# Antibody substitutions against an NYN domain-containing protein

The target is an NYN domain-containing protein from Eubacteriales.

Target sequence: MKTAILVDGGFYTRRAQKVFGDISAKDRATELVNYCKRHLNSHGENNDLYRIFYYDCPPTSKRIYHPFLQKQVEQIILISGDSDFVSAAKLARREGIDFILDPLGAPIKPDLFEHIDGLRTCDKAYTQNVTAIHKK

Starting antibody Fv, numbered sequentially along each chain: VH: QVQLQQSGSELVRPGASVKLSCKASGYNLAYVTMHWVKQRPGQGLEWIGTIRPATGRIYYDEKFKNKATLTVDTSSSTAFMQLSSLTSEDSAVYFCTRIDLRRLPGQGFDYWGQGTLVTVSA VL: QAVVTQESALTTSPGETVTLTCRSSTGAITEENYPNWVQEKPDHFFTGLIGDKGVRLPGVPARFSGSLIGHKAALTITGAQTEDESVYFCALPGNRHWVFGGGTKLTVL

Computed backbone of the complex, before any changes:
């Protein structure tokens, strides 16, 4: 599937620093590119990269979803922490676009979890807490 | 306790349809993808398809996309598979299973239903 | 589509270590397409054993482990027990689908 990867740059940097320690900005960028490549082949999939969107400010639903993506991609992989992406996930669903979240092991809100098509990690160091979703 | 309880055996005629059920208990369907698997006597397993109950997203194996229809009723915590235009090739045991999306890493087919026997006989 | 190949049958004894293998016709099995392992006991009693990246599923005894050996996946039972006599299936993920192997019948004598 043709895939866009959307990265909250600040979130990625803080999580990777916490899990793997401090490295140069150049090495962190290389690490991120390699991590995105693992996403494209994860779960036995052979996905085609449309583009990596890197956000230097925390993204919101309005900032991550653009109408043009519905014509260019079949899947969105969002690498981001806890934020309100429910509207973006709902819009992707209406347009037939898979919406996949990688929270790098961070907790997620139950409301967001109920609107995503998948939850992924591409490194064992980013273990998700299976009890993070306990609501209604 | 996580459990998937499937409906009882079906004896049906060629050309008919059948709707199999898989009732989930001990967990919220919003946590999972539900999967259906076919086993013919003395043969291996065939993956039929998956449904994400929370979003309604469905994928079928190409072999089954004109045979099987997956649905879910979240109010009764029940997944369904309808098989249409039945032939003798459809005689098998059908299983439901789940993947808990919250397990990262380590997603897998952790719990299985007991199976439903479908017999297509003239 | 991949063809997933497993040994048709293996025999072991209580206390022995046995290794079951899983191979794909389309390429190497890696961390990116890590298979599931599933156990079938008599009368269609299925349970999951090993999930993605070799992680044991809930309630699975520690004697079961998943690994990659060369281009294949392996399920190892360290100290086999008589109740481990079962059929073991390997399930390989692909593009929005899964492919099961033919299963390995393990006999414990």
């Amino acid at each position: 599937m043709k895939t866009a990867i959307l990265v909250d740059g600040g979130f990625y940097t803080r999580r990777a620093q916490k899990v793997f320690g401090d490295i140069s900005a150049k090495d962190r960028a290389t690490e991120l590119v390699n991590y995105c490549k693992r996403h494209l082949n994860s779960h036995g999939e052979n996905n085609d990269l449309y583009r990596i969107f890197y956000y230097d400010c925390p993204p919101t639903s309005k900032r991550i979803y653009h109408p043009f993506l519905q014509k260019q991609v079949e899947q969105i992989i969002l690498i981001s922490g806890d934020s309100d992406f429910v509207s973006a996930a709902k819009l992707a669903r209406r347009e037939g676009i898979d919406f996949i979240l990688d929270p790098l092991g961070a907790p997620i809100k139950p409301d967001l979890f109920e609107h995503i098509d998948g939850l992924r990690t591409c490194d064992k160091a980013y273990t998700q807490n299976v009890t993070a979703i306990h609501k209604k | 306790q996580v459990q998937l309880q499937q409906s009882g055996s079906e004896l049906v005629r060629p050309g008919a349809s059948v709707k199999l059920s898989c009732k989930a208990s001990g967990y919220n369907l919003a946590y999972v993808t539900m999967h259906w698997v076919k086993q013919r006597p003395g043969q291996g397993l065939e993956w039929i398809g998956t449904i994400r109950p929370a979003t309604g997203r469905i994928y079928y194996d190409e072999k089954f996309k004109n045979k099987a229809t997956l649905t879910v009723d979240t109010s009764s915590s029940t997944a369904f598979m309808q098989l249409s235009s039945l032939t003798s090739e459809d005689s098998a045991v059908y299983f439901c299973t789940r993947i808990d999306l919250r397990r990262l890493p380590g997603q897998g087919f952790d719990y299985w239903g007991q199976g439903t026997l479908v017999t297509v006989s003239a | 589509q991949a063809v997933v190949t497993q040994e048709s049958a293996l025999t072991t004894s209580p206390g022995e270590t046995v290794t079951l293998t899983c191979r794909s016709s389309t390429g190497a099995i890696t961390e990116e397409n890590y298979p599931n392992w599933v156990q079938e006991k008599p009368d269609h009693f299925f349970t999951g054993l090993i999930g993605d990246k070799g992680v044991r599923l809930p309630g699975v005894p520690a004697r079961f482990s998943g690994s990659l050996i060369g281009h294949k996946a392996a399920l190892t039972i360290t100290g086999a027990q008589t109740e481990d006599e079962s059929v073991y299936f390997c399930a390989l993920p692909g593009n929005r689908h899964w492919v099961f192997g033919g299963g390995t019948k393990l006999t414990v004598l």

All complexes here are computer models, and all binding outcomes are predictions rather than measurements.

## Round 1

Q: Heavy-chain Ala30, in CDR-H1, only grazes target Phe113 and Glu114. Does Ala30Lys impair predicted binding?

A: No, it improves predicted binding, and this variant becomes the parent. Lysine packs against target Glu114 and forms a salt bridge with it. Its reach and positive charge probably help, although other contacts shift too.

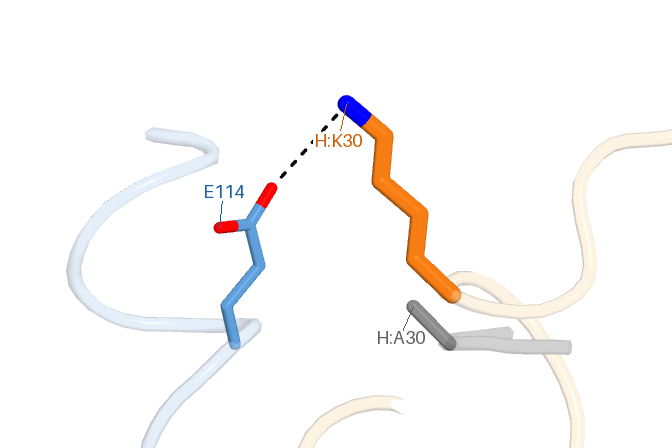
Heavy-chain Ala30Lys beside target Glu114, with the old side chain gray, the new one orange and the target blue. Throughout, dashed lines are the polar contacts of just the one model drawn; a bond that most other predictions lack is treated as absent in the text.

## Round 2

Q: Heavy-chain Arg57, in CDR-H2, touches target Arg93, hydrogen-bonds to the Ile97 backbone and pairs with Asp117. Heavy-chain Leu101, in CDR-H3, rests on target Phe113. Would Arg57Asn with Leu101Tyr strengthen the modelled grip?

A: No, it greatly weakens the predicted grip, leaving no reliable pose. Asparagine lacks arginine's reach and charge, and tyrosine adds bulk, so either could be responsible.

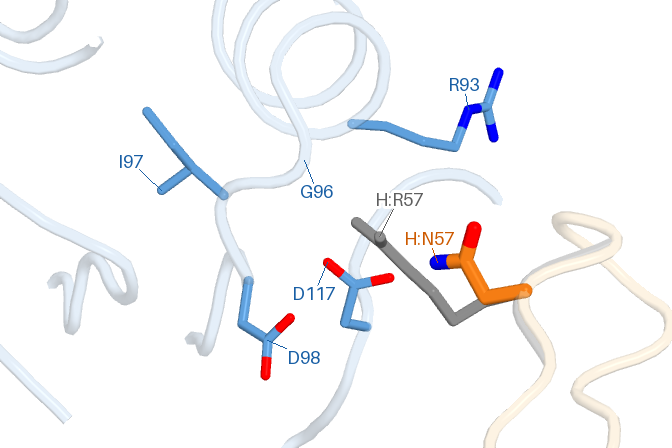
Heavy-chain Arg57Asn, overlaid on the parent's pose, near target Arg93, Ile97 and Asp117.

## Round 3

Q: Heavy-chain Thr55, in CDR-H2, lies against target Arg93 and His115. Would the Thr55Asp variant be a stronger or a weaker predicted binder?

A: Much weaker, it seems, with no dependable placement. Aspartate may be hard to bury so near target Asp117, which shares its charge.

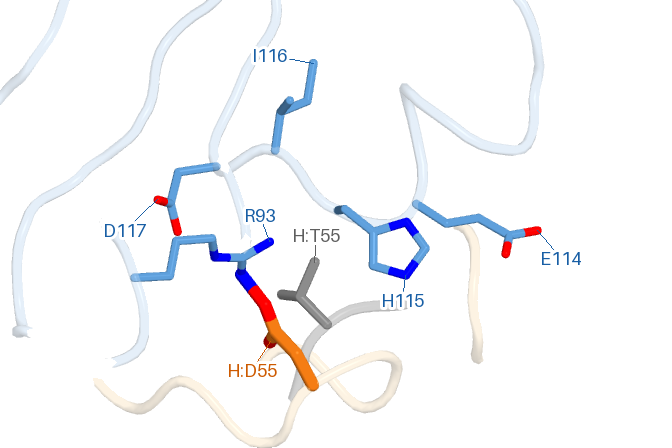
Heavy-chain Thr55Asp near target Arg93, His115 and Asp117.

## Round 4

Q: Heavy-chain Arg57 pairs with target Asp117, while heavy-chain Leu104, in CDR-H3, contacts target Leu119 and Arg120. Does Arg57Gln with Leu104Tyr impair predicted binding?

A: Yes, predicted binding is badly impaired, and the pose is uncertain. Glutamine cannot make the salt bridge, and tyrosine may be too large, but their effects cannot be separated.

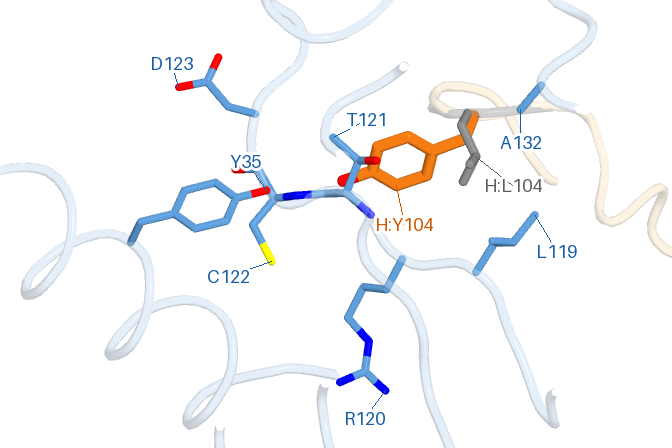
Heavy-chain Leu104Tyr, overlaid on the parent's pose, near target Leu119, Arg120 and Thr121.

## Round 5

Q: Heavy-chain Thr55 touches target Arg93 and His115. Light-chain Arg96, in CDR-L3, touches target Met1 and pairs with Asp98. Would heavy-chain Thr55Val with light-chain Arg96Gln strengthen the modelled grip?

A: No, the predicted grip is far weaker, without a credible pose. Valine is close to threonine in shape, so the lost arginine charge is the likelier, though untested, cause.

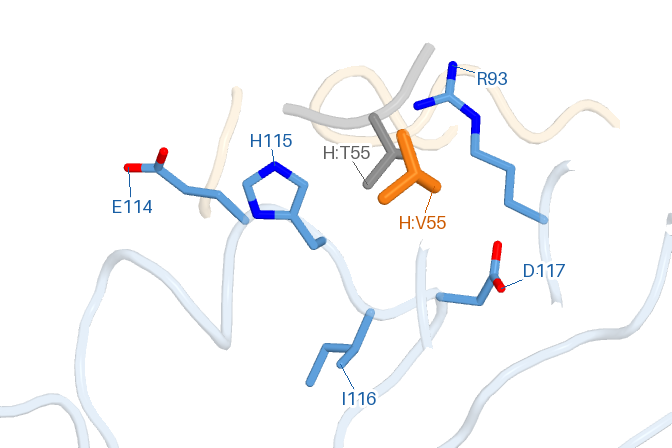
Heavy-chain Thr55Val near target Arg93, His115 and Asp117.

## Round 6

Q: Heavy-chain Tyr31 and Leu101 both lean on target Phe113, and heavy-chain Arg52 hydrogen-bonds to the target backbone at Phe113 and Ile116. Would combining Tyr31Ile, Arg52Ile and Leu101Phe give a stronger or a weaker predicted binder?

A: Far weaker, it seems, and no convincing complex emerges. Isoleucine cannot replace arginine's hydrogen bonds, but all three substitutions disturb the same patch.

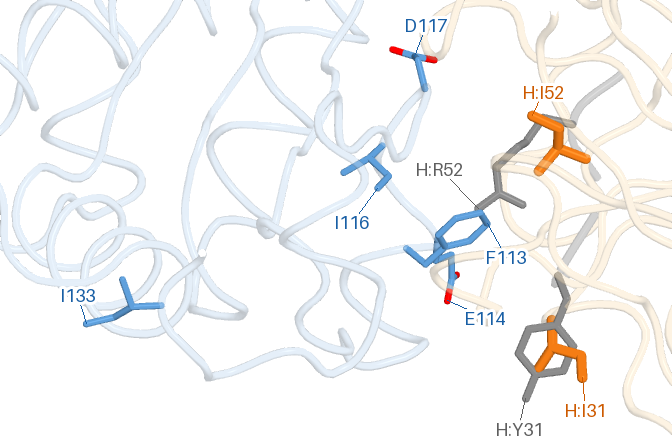
Heavy-chain Arg52Ile and Tyr31Ile near target Phe113, Glu114 and Ile116.

## Round 7

Q: Heavy-chain Tyr31 contacts target Phe113. Light-chain Glu32, in CDR-L1, pairs with target Arg38, touches Asn41 and bonds backbone to backbone with His43. Does heavy-chain Tyr31Arg with light-chain Glu32Asn impair predicted binding?

A: Yes, predicted binding is impaired. The pose shifts, and Arg31 takes over the salt bridge to target Glu114 from heavy-chain Lys30. Asn32 makes only backbone bonds, to target His43 and Gly44. The new bridge may merely replace an old one while the Arg38 pairing is lost.

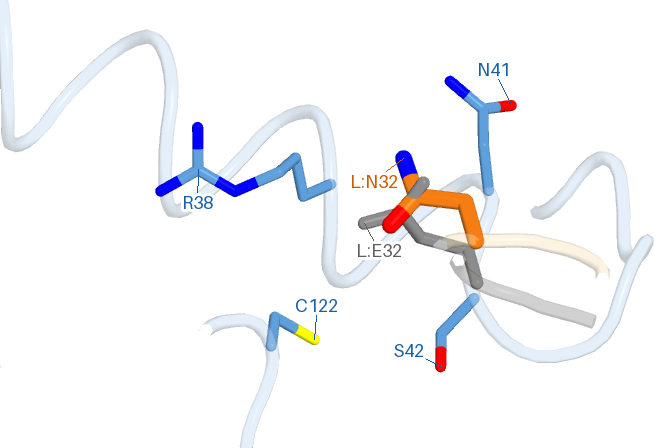
Light-chain Glu32Asn near target Arg38, Asn41 and Ser42.

## Round 8

Q: Heavy-chain Leu104 sits against target Leu119 and Arg120, and light-chain Glu32 pairs with target Arg38. Would heavy-chain Leu104Lys with light-chain Glu32Asp strengthen the modelled grip?

A: No, the predicted grip weakens sharply, with no trustworthy pose. Lysine brings charge to a hydrophobic contact beside an arginine, and aspartate has less reach than glutamate. Either could hurt.

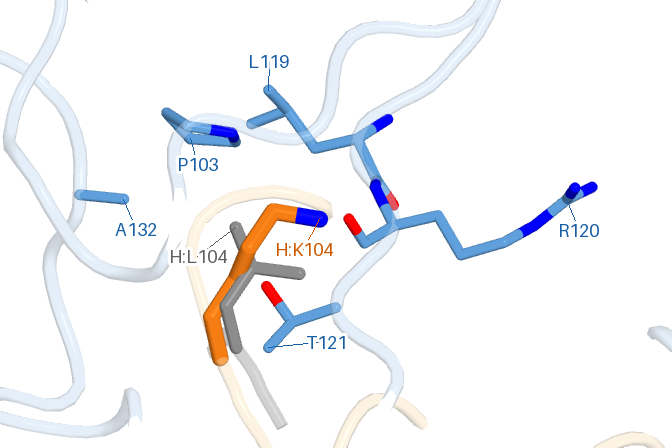
Heavy-chain Leu104Lys, overlaid on the parent's pose, near target Leu119, Arg120 and Thr121.

## Round 9

Q: Heavy-chain Ala54 packs against target Glu114, and heavy-chain Arg102 against target Phe113 and Ile133. Would Ala54Tyr with Arg102Tyr make a stronger or a weaker predicted binder?

A: Weaker, it seems. Tyr54 only brushes target Glu114. Tyr102 keeps target Phe113 and trades Ile133 for Leu119 and a hydrogen bond to the Ile108 backbone. The rings may fit less snugly, though the contacts do not settle why.

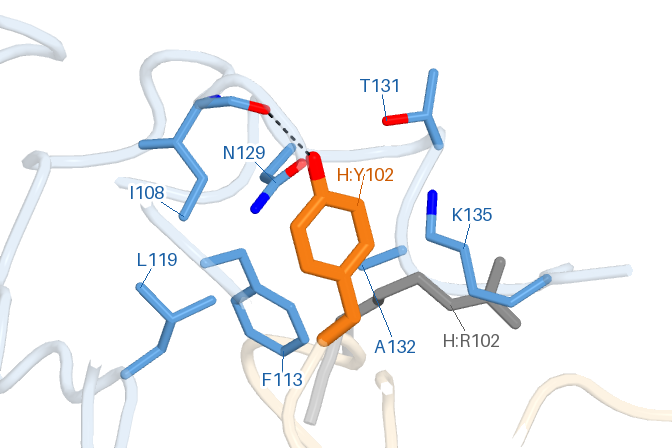
Heavy-chain Arg102Tyr near target Ile108, Phe113 and Leu119.

## Round 10

Q: Light-chain Asn95, in CDR-L3, touches target Met1 and Glu45 and hydrogen-bonds to Glu45 and Asn47. Does Asn95His impair predicted binding?

A: Yes, predicted binding is severely impaired. Histidine retains the packing and a backbone bond to target Glu45, but loses both side-chain hydrogen bonds. Its ring probably cannot match the amide's geometry.

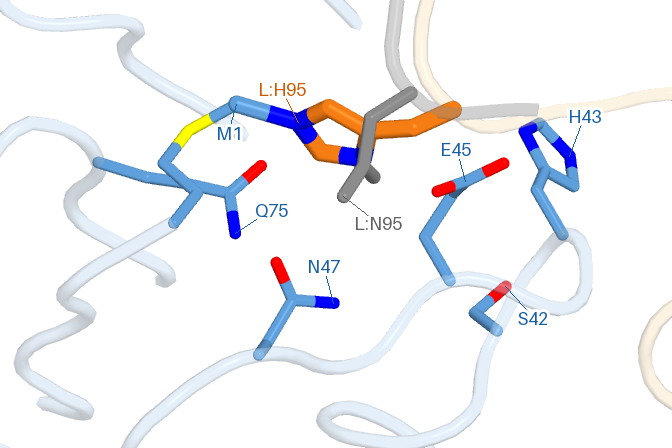
Light-chain Asn95His near target Met1, Glu45 and Asn47.

## Round 11

Q: The parent's light-chain Asn95 bonds to target Glu45 and Asn47. Would Asn95Ser strengthen the modelled grip?

A: No, it weakens the predicted grip, though less than histidine does. Serine makes only glancing contact with target Met1, Ser42, His43 and Asn47, and light-chain Glu32 loses its bridge to target Arg38. Serine is probably too short to stand in for the amide.

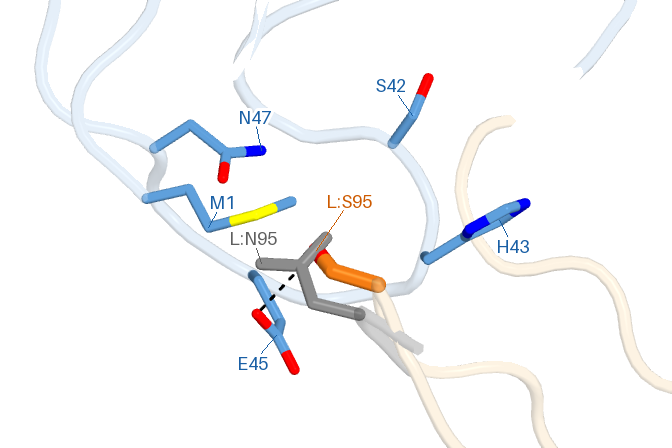
Light-chain Asn95Ser near target Met1, Glu45 and Asn47.

## Round 12

Q: Heavy-chain Tyr31 touches target Phe113, and heavy-chain Thr55 touches target Arg93 and His115. Would Tyr31Asp with Thr55Ile make a stronger or a weaker predicted binder?

A: Stronger, it seems, and both substitutions enter the parent. Ile55 extends the packing to target Asp117 and bonds to Arg93 through its backbone. Asp31 still touches target Phe113 but sits near the like-charged Glu114, whose salt bridge to heavy-chain Lys30 disappears. Better packing may outweigh that cost, but neither substitution is tested alone.

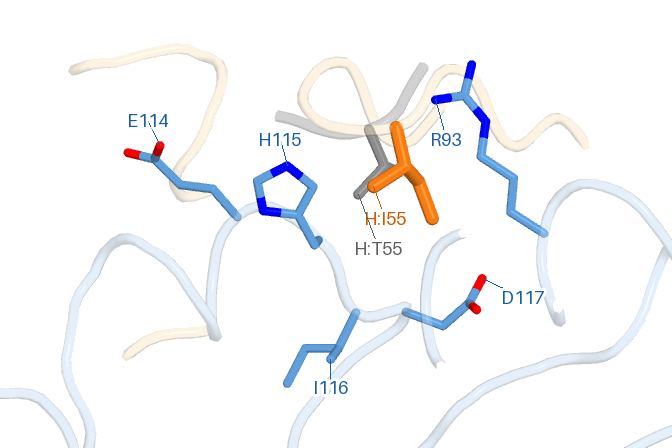
Heavy-chain Thr55Ile near target Arg93, His115 and Asp117.

## Round 13

Q: Heavy-chain Leu104 contacts target Leu119. In CDR-L2, light-chain Asp52 has no lasting contact, while Lys53 packs against target Lys124 and bonds to it through its backbone. Does heavy-chain Leu104Ile with light-chain Asp52His and Lys53Met impair predicted binding?

A: No, it improves predicted binding, and all three join the parent. Ile104 keeps target Leu119, and His52 skims target Ser42 and Thr121. Met53 retains the backbone bond and spreads across target Cys122, Asp123 and Lys124. Light-chain Thr30 and Glu31 also gain bonds to target Asn41 and Arg38, respectively. Broader packing and less repulsion from Lys124 may help, but no single substitution can be credited.

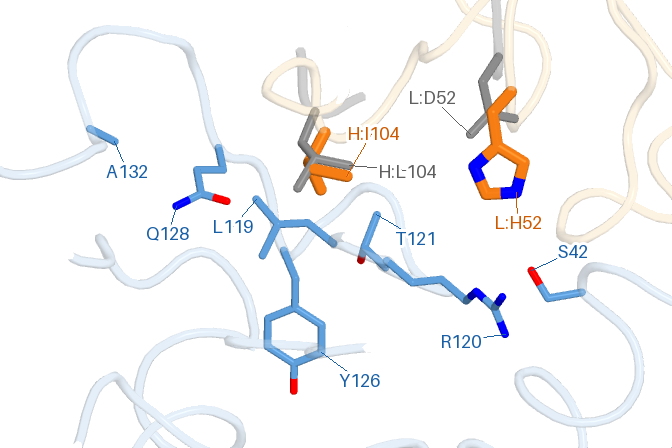
Heavy-chain Leu104Ile and light-chain Asp52His near target Ser42, Leu119 and Thr121.

## Round 14

Q: Heavy-chain Arg57 now pairs with target Asp98 and Asp117 and bonds to the Ile97 backbone. Light-chain His97 hardly reaches target Glu45. Would heavy-chain Arg57Tyr with light-chain His97Phe strengthen the modelled grip?

A: No, the predicted grip is much weaker, and the placement unreliable. Every replacement of Arg57 fares this way, suggesting that its charge matters, although each comes with another substitution.

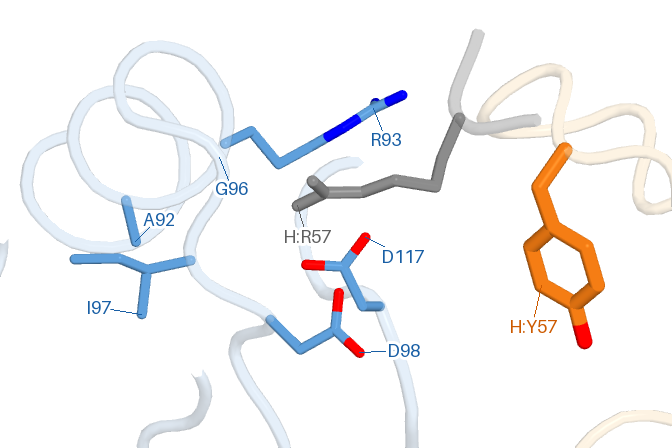
Heavy-chain Arg57Tyr near target Ile97, Asp98 and Asp117.

## Round 15

Q: Heavy-chain Ile55 covers target Arg93, His115 and Asp117, heavy-chain Ile104 touches target Leu119, and light-chain Gly94 grazes target His43. Would heavy-chain Ile55Glu and Ile104Val with light-chain Gly94Asn make a stronger or a weaker predicted binder?

A: Much weaker, it seems. Val104 adds contacts with target Arg120, Thr121 and Gln128, while Asn94 remains peripheral. Glu55 keeps only a faint contact with target Arg93, and heavy-chain Arg57 loses its bridge to target Asp117. As with aspartate earlier, an acid at position 55 is a plausible cause.

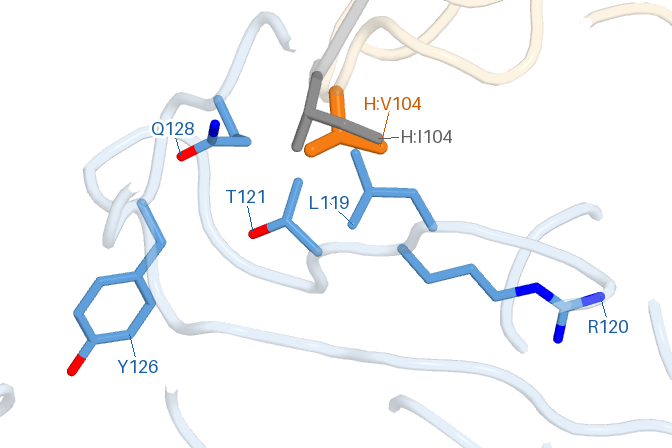
Heavy-chain Ile104Val near target Leu119, Arg120, Thr121 and Gln128.

## Round 16

Q: Heavy-chain Leu101 rests on target Phe113. Does Leu101Thr impair predicted binding?

A: Yes, predicted binding falls steeply. Threonine still touches target Phe113, but heavy-chain Asp31 no longer does, and hydrogen bonds to target Leu119 and Asn41 are lost. A smaller, more polar side chain may support this patch poorly, though the contacts only partly explain so large a drop.

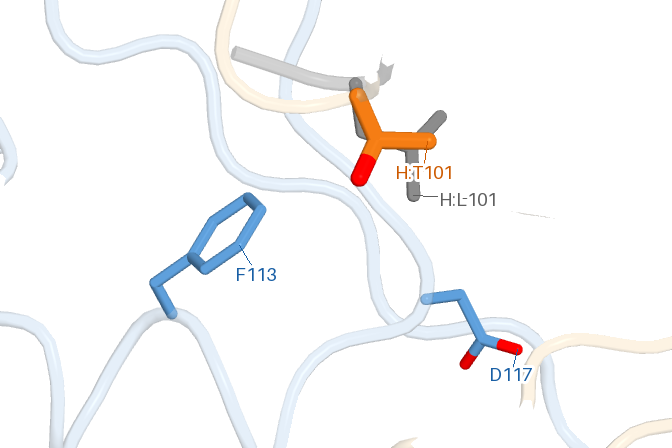
Heavy-chain Leu101Thr near target Phe113 and Asp117.

## Round 17

Q: Heavy-chain Tyr59 hydrogen-bonds to target Asp98. Light-chain Glu32 engages target Arg38, Asn41 and Ser42, while light-chain Arg96 pairs with target Asp98 and bonds to the Glu74 and Gly96 backbones. Would heavy-chain Tyr59His with light-chain Glu32Arg and Arg96Leu strengthen the modelled grip?

A: No, the predicted grip is far weaker, with no settled pose. Arg32 would face a like charge, and two partners of target Asp98 change at once. Any of these could contribute.

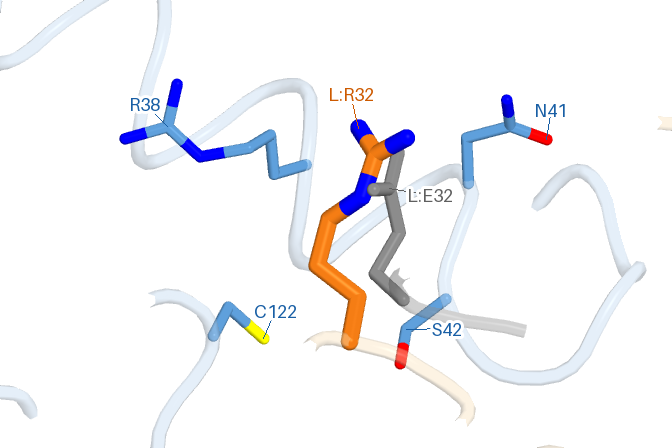
Light-chain Glu32Arg near target Arg38, Asn41 and Ser42.

## What the predictions favor

The best design comes from round 13 and is predicted to bind far better than the start, with a confidently modelled interface. It carries heavy-chain Ala30Lys, Tyr31Asp, Thr55Ile and Leu104Ile, plus light-chain Asp52His and Lys53Met.

Final sequence: VH: QVQLQQSGSELVRPGASVKLSCKASGYNLKDVTMHWVKQRPGQGLEWIGTIRPAIGRIYYDEKFKNKATLTVDTSSSTAFMQLSSLTSEDSAVYFCTRIDLRRIPGQGFDYWGQGTLVTVSA VL: QAVVTQESALTTSPGETVTLTCRSSTGAITEENYPNWVQEKPDHFFTGLIGHMGVRLPGVPARFSGSLIGHKAALTITGAQTEDESVYFCALPGNRHWVFGGGTKLTVL

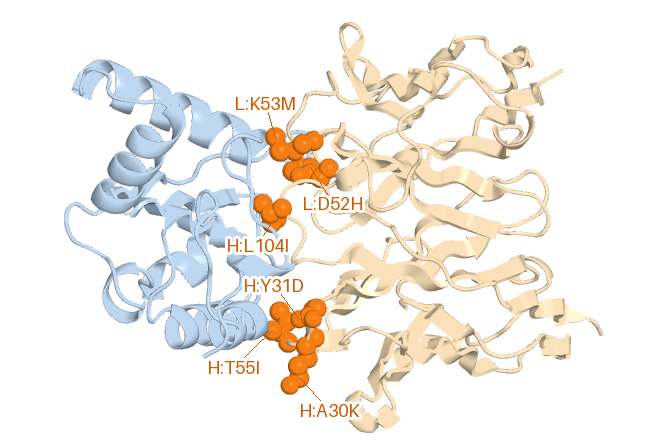
The final complex, with the target pale blue, the binder pale orange and the substituted side chains as orange spheres.

On the heavy chain, the predictions favor aliphatic side chains: Leu101 on target Phe113, Ile104 on target Leu119, and Ile55 across target Arg93, His115 and Asp117. They also favor keeping Arg52 against the target backbone and Arg57 by target Asp98 and Asp117. Lys30 helps when introduced, although its salt bridge does not persist.

On the light chain, they favor Arg96 at target Asp98, acidic Glu31 and Glu32 at target Arg38, the Asn95 amide at target Asn47, and neutral Met53 along target Cys122 to Lys124.

The clearest things to avoid, each tested alone, are aspartate at heavy-chain 55, threonine at heavy-chain 101, and histidine or serine at light-chain 95. Combined substitutions suggest, less firmly, avoiding loss of the interface arginines or light-chain Glu32, and bulky or charged side chains at heavy-chain 104.